Engineer: The target is the ribonuclease VapC: MYMLDTNICIYIIKNKPASVRAKFEQMQIGDVAMSMITFGELEYGALRSQNAIRQLQIIDDLSRYIPVLAMQQEVAKTYAEIRADLTSKGTPIGNNDLWIAAHARTIGATLVSNNTKEFVRVDGLKLENWV

The starting binder is this antibody Fv: VH: QVQLVQSGAEVKKPGSSVKVSCKASGYTVSSAETHWVRQAPGQGLEWIGYIFPRKDITEYNQKFKDKATITADESTNTAYMELSSLRSEDTAVYYCARKIFLIFYWGQGTLVTVSS VL: DIQMTQSPSTLSASVGDRVTITCSASSSVYYLHWYQQKPGKAPKLLIYTVDYLQSGVPARFSGSGSGTEFTLTISSLQPDDFATYYCHQYNNKSATFGQGTKVEVK

Predicted starting complex, target first:
């Protein structure tokens, strides 16, 4: 299973780069998902846009094909572990990215992101870039 | 590559029924919406309805609700549309179209001719 | 149901002309697509979601609009562009096509 980060979902919506949407269109139901954190970031971006109603509808349509996964308590334990490790190394990552990484690692999903320089810092995280 | 291949042309008598198939390649029929659209000779496009098997959704244009039945068979990766009680005005090319997210991909069309 | 009305119904043009086709909706639409159709062929997607150009479609095609008013533009008509054009709206419960605009040689 692939967990798509927020930027990958935006690339799918915009078809820029085309390689990302092309890869997504080959997937079956159950092959891809997004964290509820990613969904919240997409919804926030839509509410800030000049075309909020259209953007919210696009995100709703996207979620019919990329299921939004809730987080279990185990994700919070993984979050704390990763945060403590990265803080001790002086290499923190953004708070939402930290939750997304913890979510993907807890469920054994491969995280798909273009922000590989930050996510490679997370031990035990399977990582791909579709760009 | 994504392809939709429809069954061949049919000639039917008034009052009979027809079942048009739409076989999907390059994707799983259950993972997408399959829409049905018709075009009578010399006329524009008219939407009939769609099925999204994974979401357990089937929707119809009200005009066709008692005329068309849209189904899918996951084991053969094929969507179907059955038209009942055929009349001469049902003579048309019938298209299936796949929607995944924003994009529709069309089958080649199936001519259904209803004549006595 | 949202009604879609295209204008004009028929358009005579020459190669090199700038062609503009409009599509009016009876209420606001979120997804508007433009298709090209040639006789005996399935519709071919040109523009999706108002203004996104489909892969493999020449850059002379563009879309614009919002709310209830939408436009397909061909910046310089080519011989391959003589065809019928349809606008198409979609929501989660229904879809509606415009009646079509036939672009024919002058």
């Amino acid at each position: 299973m692939y967990m798509l980060d927020t930027n990958i979902c935006i690339y799918i919506i915009k078809n820029k780069p085309a390689s990302v949407r092309a890869k997504f269109e080959q997937m079956q139901i159950g092959d891809v998902a997004m964290s509820m954190i990613t969904f919240g970031e997409l919804e926030y971006g839509a509410l800030r846009s000049q075309n909020a109603i259209r953007q919210l509808q696009i995100i709703d349509d996207l979620s019919r094909y990329i299921p939004v996964l809730a987080m279990q308590q185990e994700v919070a334990k993984t979050y704390a572990e990763i945060r403590a490790d990265l803080t001790s190394k002086g290499t923190p990552i953004g708070n939402n990215d930290l939750w997304i990484a913890a979510h993907a690692r807890t469920i054994g999903a491969t995280l798909v992101s273009n922000n590989t320089k930050e996510f490679v810092r997370v031990d035990g995280l399977k990582l791909e870039n579709w760009v | 590559q994504v392809q939709l291949v429809q069954s061949g042309a049919e000639v039917k008598k008034p009052g009979s029924s027809v079942k048009v198939s739409c076989k999907a390649s390059g994707y799983t029929v259950s993972s997408a919406e399959t829409h049905w659209v018709r075009q009578a000779p010399g006329q524009g496009l008219e939407w009939i309805g769609y099925i999204f098997p994974r979401k357990d959704i089937t929707e119809y244009n009200q005009k066709f609700k008692d005329k068309a039945t849209i189904t899918a068979d996951e084991s053969t990766n094929t969507a179907y549309m059955e038209l009942s009680s055929l009349r001469s005005e049902d003579t048309a090319v019938y298209y299936c179209a796949r929607k995944i997210f924003l994009i529709f991909y069309w089958g080649q069309g199936t001519l259904v001719t209803v004549s006595s | 149901d949202i009604q879609m009305t295209q204008s004009p119904s028929t358009l005579s043009a020459s190669v090199g002309d700038r062609v503009t086709i409009t599509c009016s909706a009876s209420s606001s639409v979120y997804y508007l697509h433009w298709y090209q159709q040639k006789p005996g062929k399935a519709p071919k997607l040109l523009i999706y979601t108002v203004d996104y150009l489909q892969s493999g479609v020449p850059a002379r095609f563009s879309g614009s609009g919002s709310g209830t008013e939408f436009t397909l533009t061909i910046s310089s008509l080519q011989p391959d562009d003589f065809a019928t054009y349809y606008c198409h709206q979609y929501n989660n419960k229904s879809a509606t096509f415009g009646q079509g605009t036939k672009v024919e040689v002058k």

Where do they meet?

Analyst: On a mostly helical surface of VapC, where Ile12, Ile13, Phe24, Ile58, Leu62 and Tyr65 lie among the charged Arg21, Glu25, Asp61 and Arg64, beside a loop carrying Gln28 and Ile29. HC and LC mark the antibody's heavy and light chains, each numbered sequentially. All structures and effects here are computed predictions, untested by experiment.

Engineer: What does HC arginine 54 to tyrosine do?

Analyst: The modelled interaction gets stronger. Both side chains rest against target Ile29 from CDR-H2, and an aromatic ring probably suits that nonpolar neighbour better than a charge does. Elsewhere, hydrogen bonds to target Gln28 and Arg64 go, as does a close approach between the positive HC Lys99 and target Arg64. This variant becomes the template, the design on which further mutations are made.

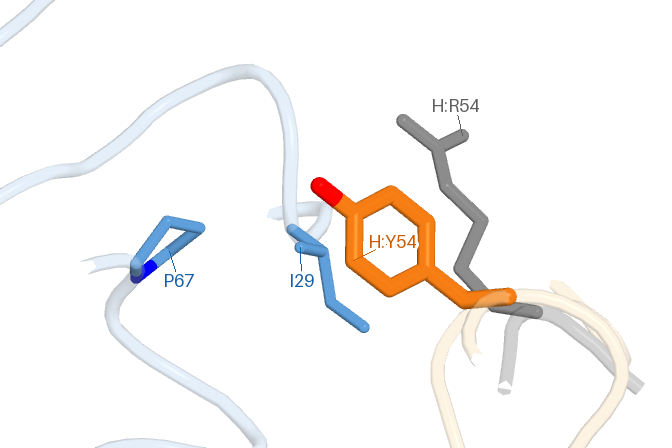
HC arginine 54 to tyrosine, with the old side chain gray, the new one orange, and target Ile29 and Pro67 blue. In every panel, a dashed line is a polar contact in that particular model; only those that persist from model to model count as bonds in the text.

Engineer: And HC serine 31 to asparagine?

Analyst: Predicted strength stays about the same. In CDR-H1, asparagine keeps serine's packing and hydrogen bond with the target at Ile29 and also touches Gln28, while HC Arg98 gains a salt bridge to target Glu25. These additions bring no clear benefit, so serine stays.

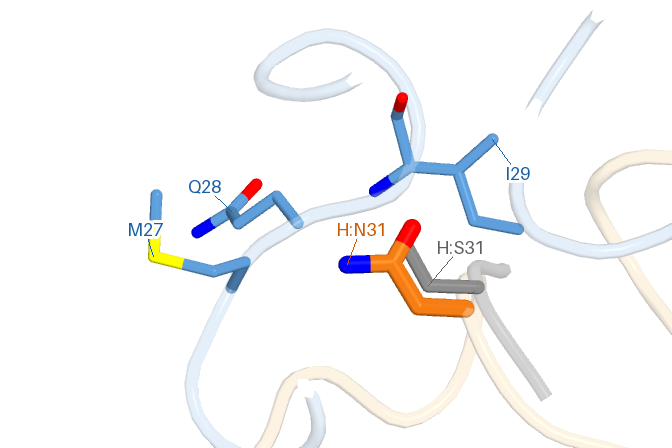
HC serine 31 to asparagine, beside target Met27, Gln28 and Ile29.

Engineer: What about its neighbour, HC serine 30 to isoleucine?

Analyst: That leaves the modelled interaction essentially unchanged. Serine only grazes target Ile29, and isoleucine finds no lasting partner, so its extra nonpolar surface appears to go unused. The template is unaltered.

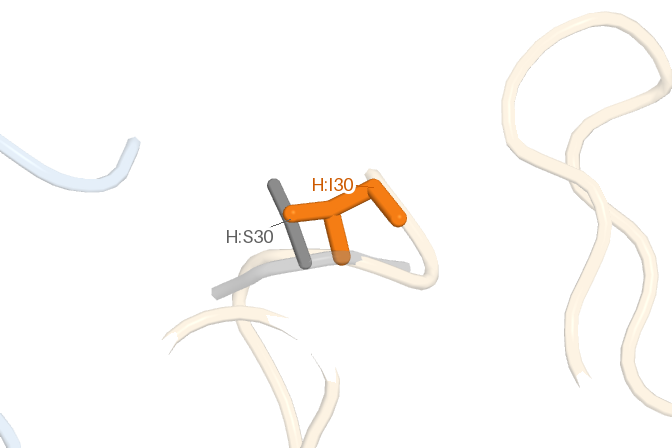
HC serine 30 to isoleucine, with no target residue near enough to draw.

Engineer: How does HC threonine 28 to glutamate fare?

Analyst: The modelled interaction gets weaker, so threonine remains. Glutamate still lies against target Gln28 and adds a hydrogen bond to it through its own backbone, but LC Asn92 loses its packing against target Arg64. That loss or the new charge could be responsible; the contacts don't settle it.

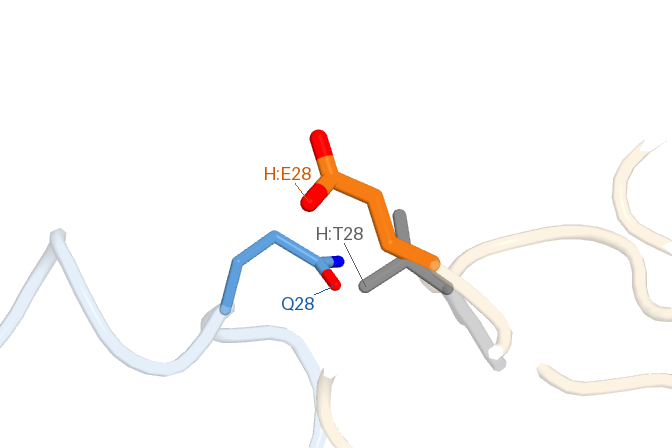
HC threonine 28 to glutamate, next to target Gln28.

Engineer: On the other chain, what happens with LC tyrosine 52 to asparagine?

Analyst: It strengthens the modelled interaction and joins the template. The CDR-L2 tyrosine only brushes target Ile13 and Gln55, and asparagine has no stable contact in this variant. LC Tyr31 gains a hydrogen bond to target Asp61 but stops packing against Gln57, while LC Tyr48 and Thr49 lose contacts with target Arg21 and Ile58, respectively. Removing a bulky, little-used ring may let the chain settle differently, though the contacts give no clear cause.

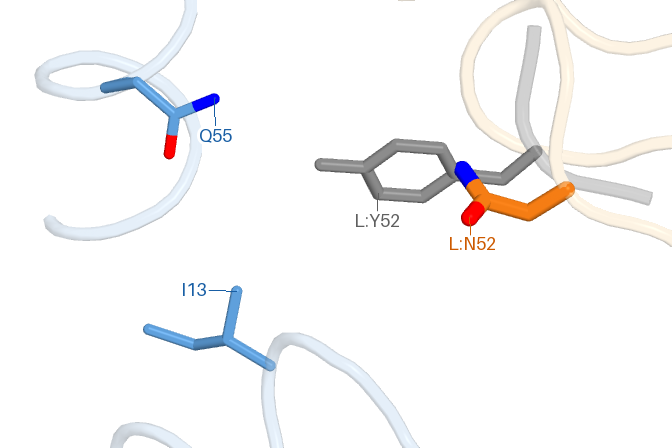
LC tyrosine 52 to asparagine, with target Ile13 and Gln55.

Engineer: What comes of HC phenylalanine 101 to tyrosine?

Analyst: A much weaker modelled interaction, and the mutation is dropped. This CDR-H3 phenylalanine sits against target Ile12, Ile13, Ile58, Asp61 and Leu62. Tyrosine gives up Ile58 and Asp61 and picks up Phe24 on the target. Its hydroxyl adds length and polarity, which this largely hydrophobic patch probably accommodates poorly.

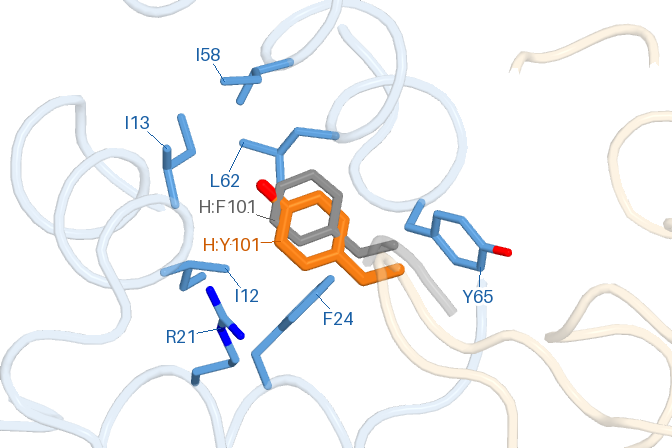
HC phenylalanine 101 to tyrosine, among target Ile12, Ile13, Phe24, Ile58 and Leu62.

Engineer: And HC tyrosine 54 to valine?

Analyst: The predicted interaction weakens, so the template keeps tyrosine. Valine still touches target Ile29, and LC Tyr31 and Asn92 even gain hydrogen bonds to the target. A small nonpolar side chain apparently cannot supply everything tyrosine offers here.

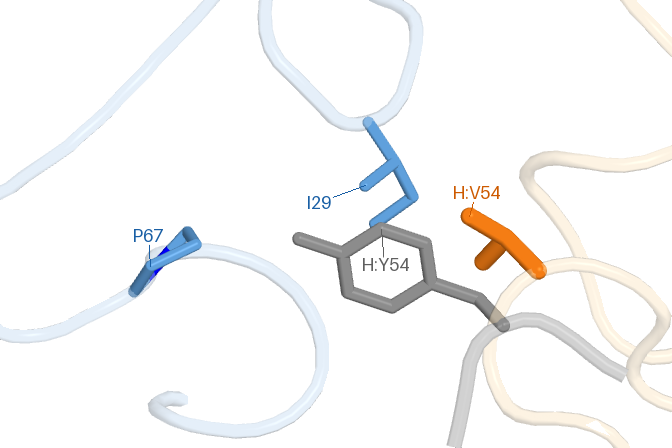
HC tyrosine 54 to valine, near target Ile29 and Pro67.

Engineer: What does HC valine 29 to isoleucine do?

Analyst: It makes no appreciable difference to the modelled interaction. Neither residue holds a contact with the target from this CDR-H1 position, so the added carbon presumably has little to act on. Valine stays.

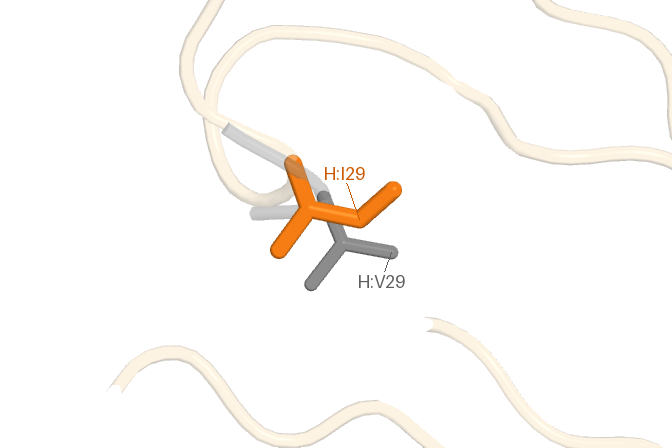
HC valine 29 to isoleucine, with no target residue within drawing range.

Engineer: How about LC asparagine 91 to glutamine?

Analyst: The modelled interaction becomes much weaker, and asparagine is retained. It has no regular target partner from its place in CDR-L3, and the longer glutamine just skims target Gln57. Meanwhile LC Tyr31 trades its hydrogen bond to target Asp61 for bonds to the backbone of Gln57 and Ile58. An indirect disturbance is plausible, but these shifts hardly explain so large an effect.

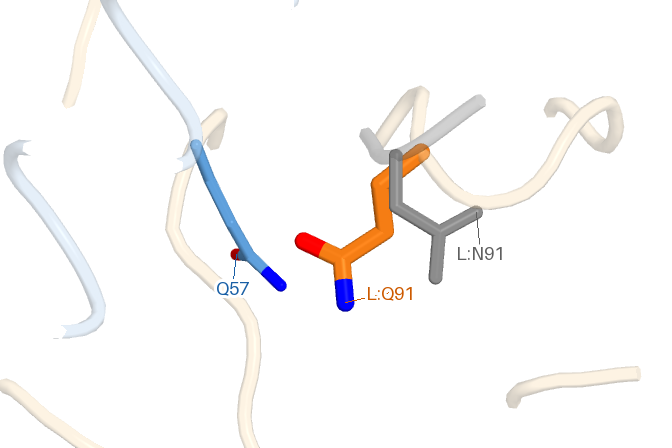
LC asparagine 91 to glutamine, beside target Gln57.

Engineer: What is the effect of HC phenylalanine 52 to valine?

Analyst: It greatly weakens the modelled interaction. The CDR-H2 ring spans target Ile29, Arg64 and Tyr65, whereas valine reaches none of them consistently. HC Tyr50 and Lys55 also lose hold of target Arg64, suggesting that the ring both fills space and supports its neighbours' contacts. Phenylalanine stays.

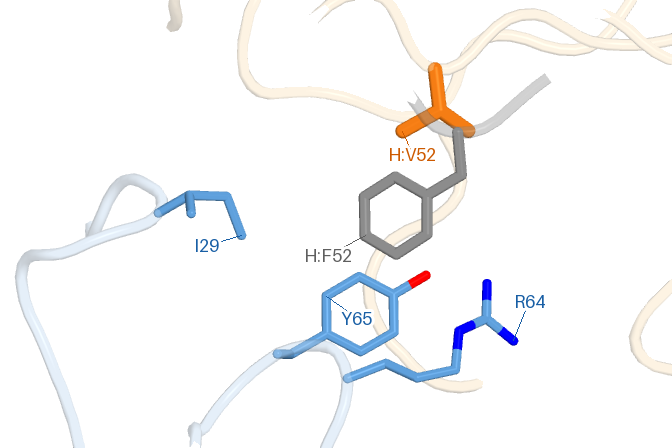
HC phenylalanine 52 to valine, with target Ile29, Arg64 and Tyr65.

Engineer: And HC serine 31 to histidine?

Analyst: The predicted interaction holds roughly level, and the template keeps serine. In this template serine packs against target Ile29; histidine adds contact with target Gln28 and a hydrogen bond to the Ile29 backbone. As with asparagine, a larger polar residue seems tolerated without being rewarded.

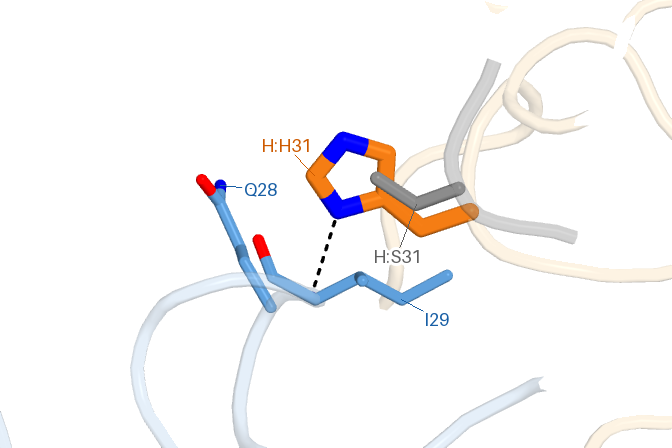
HC serine 31 to histidine, next to target Gln28 and Ile29.

Engineer: What about HC phenylalanine 52 to tryptophan?

Analyst: The modelled interaction is weaker, so this is not carried forward. Tryptophan retains target Arg64 and Tyr65 but loses Ile29, and HC Tyr50 and Lys55 again let go of target Arg64. That arginine gains a hydrogen bond from LC Asn92 but also sits close to the positive HC Lys99. A bigger ring seems to replace phenylalanine better than valine does, while still fitting imperfectly.

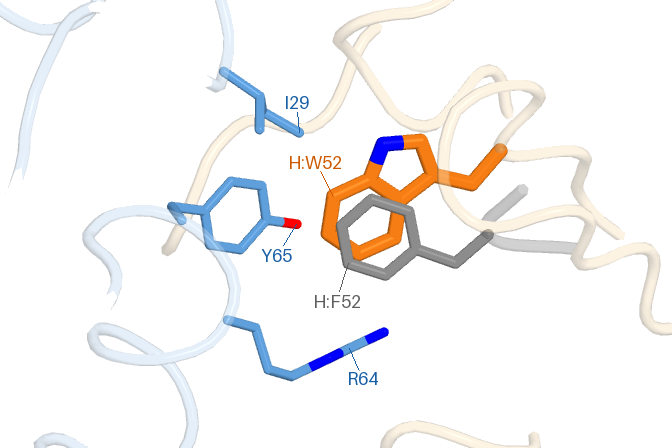
HC phenylalanine 52 to tryptophan, beside target Ile29, Arg64 and Tyr65.

Engineer: How does HC phenylalanine 101 to leucine turn out?

Analyst: Predicted strength falls sharply, and the template is unchanged. Leucine leaves target Ile12, Ile13, Ile58 and Asp61 and lies against Phe24, Leu62 and Tyr65. LC Tyr31 also loses its hydrogen bond to target Asp61, engaging Gln57 instead. Being hydrophobic is apparently not enough at this position.

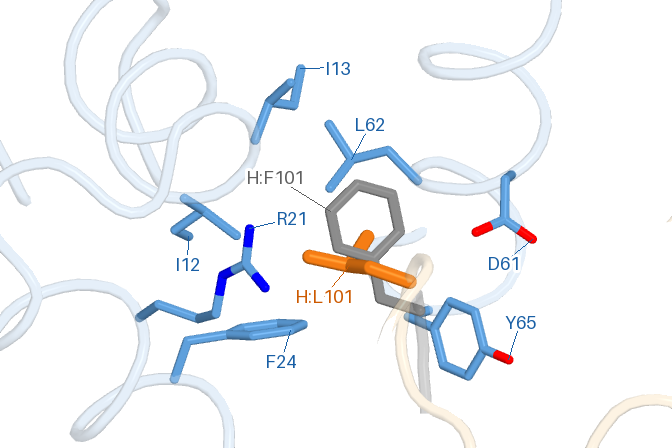
HC phenylalanine 101 to leucine, among target Ile12, Ile13, Phe24, Leu62 and Tyr65.

Engineer: And HC phenylalanine 101 to valine?

Analyst: The modelled interaction gets much stronger, and this variant becomes the template. Like leucine, valine exchanges most of the ring's partners, touching target Phe24, Leu62 and Tyr65, but its backbone also hydrogen-bonds to target Arg21. HC Arg98 gains a salt bridge to target Glu25 as HC Tyr105 loses its hydrogen bond there.

A short side chain branched near the backbone may let CDR-H3 seat in a way that phenylalanine, tyrosine and leucine do not. That seems to outweigh LC Tyr31 losing contacts with target Ile58 and Asp61, and HC Arg98 and Lys99 approaching the like charges of target Arg21 and Arg64.

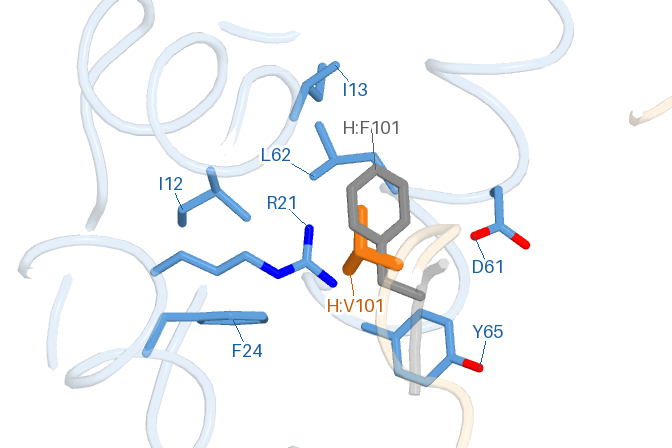
HC phenylalanine 101 to valine, among target Arg21, Phe24, Leu62 and Tyr65.

Engineer: What happens with HC tyrosine 54 to phenylalanine?

Analyst: This mutation weakens the modelled interaction, so tyrosine stays. Both rings lean on target Ile29, and the contacts don't explain the difference. Since arginine and valine also trail tyrosine, the position seems to favor a ring together with its hydroxyl.

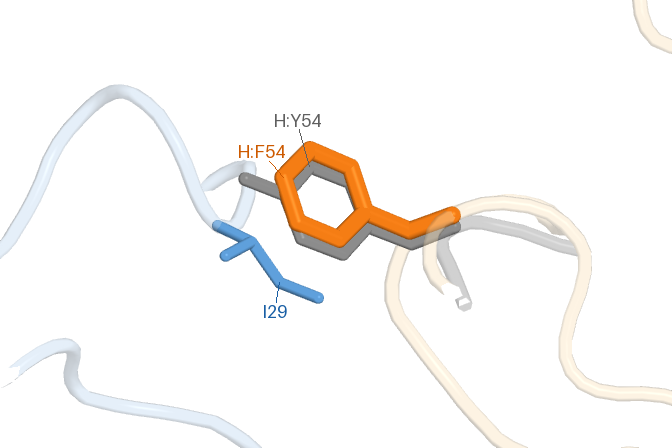
HC tyrosine 54 to phenylalanine, next to target Ile29.

Engineer: What about LC glutamine 54 to asparagine?

Analyst: Modelled strength barely moves. The shorter CDR-L2 side chain loses its hydrogen bond to target Asn15, while HC Ile100 and Ile103 lose packing against target Phe24 and Asn15. Those contacts may contribute little, as is common for surface hydrogen bonds that water can replace. Glutamine remains.

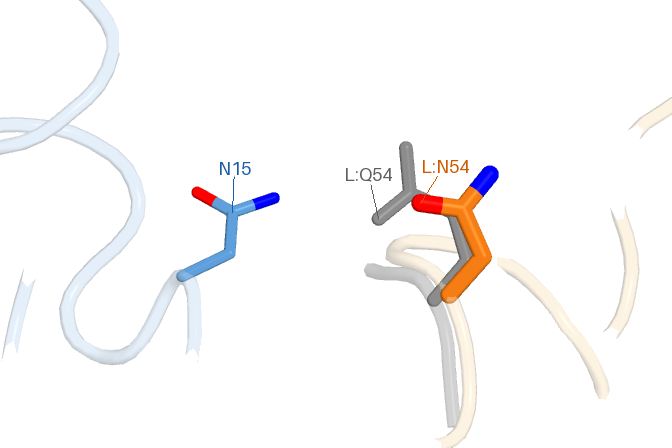
LC glutamine 54 to asparagine, beside target Asn15.

Engineer: And LC valine 29 to histidine?

Analyst: The predicted interaction gets weaker, and valine is kept. Either residue only brushes target Gln57 from CDR-L1. The shifts occur on the other chain: HC Lys99 and Tyr105 gain contacts with target Tyr65 and Glu25, while HC Glu33 stops packing against target Tyr65. Some like-charge pairs also separate, so the contacts offer no clear explanation.

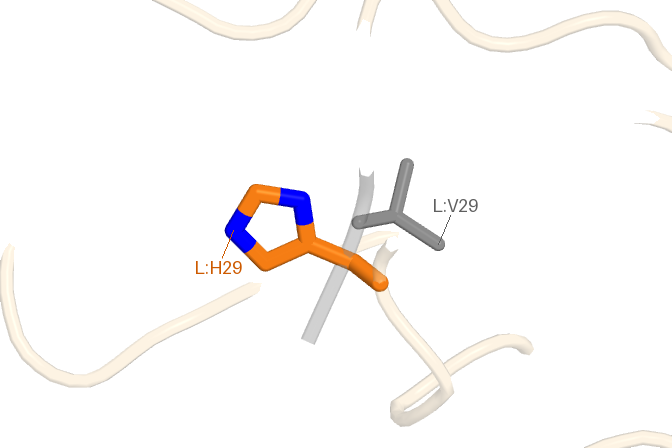
LC valine 29 to histidine, with no target residue close enough to show.

Engineer: Which design is best overall?

Analyst: The one combining HC arginine 54 to tyrosine, LC tyrosine 52 to asparagine and HC phenylalanine 101 to valine. Its modelled interaction is much stronger than the starting design's, and its interface is predicted with confidence. Its sequence is: VH: QVQLVQSGAEVKKPGSSVKVSCKASGYTVSSAETHWVRQAPGQGLEWIGYIFPYKDITEYNQKFKDKATITADESTNTAYMELSSLRSEDTAVYYCARKIVLIFYWGQGTLVTVSS VL: DIQMTQSPSTLSASVGDRVTITCSASSSVYYLHWYQQKPGKAPKLLIYTVDNLQSGVPARFSGSGSGTEFTLTISSLQPDDFATYYCHQYNNKSATFGQGTKVEVK

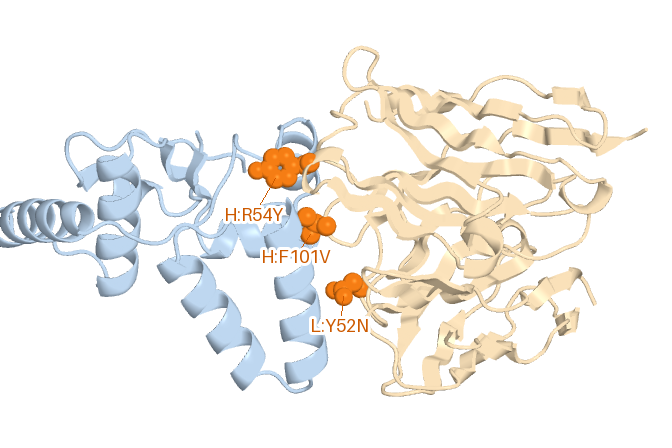
The whole final complex, with the target pale blue, the binder pale orange and side chains that differ from the start as orange spheres.

Engineer: So what does this target want from a binder?

Analyst: The predictions favor a compact, branched valine at HC 101, against target Phe24, Leu62 and Tyr65, with its backbone bonded to target Arg21 and hydrophobic HC Ile100, Leu102 and Ile103 around it. They favor phenylalanine at HC 52, spanning target Ile29, Arg64 and Tyr65, and tyrosine at HC 54. At LC 52 they prefer the small, polar asparagine, which hydrogen-bonds to target Lys14 in the final complex.

Salt bridges surround this packing: HC Glu33, Arg98 and Lys99 pair with target Arg64, Glu25 and Asp61, and LC Asp51 with target Arg54, though no variant tests them individually.

The predictions argue against the rings tried or leucine at HC 101, shrinking or enlarging HC Phe52, and replacing HC Tyr54. They also disfavor glutamate at HC 28, glutamine at LC 91 and histidine at LC 29, even though those LC positions scarcely meet the target. Larger residues at HC 29, 30 and 31 bring no predicted gain, even where they add contacts.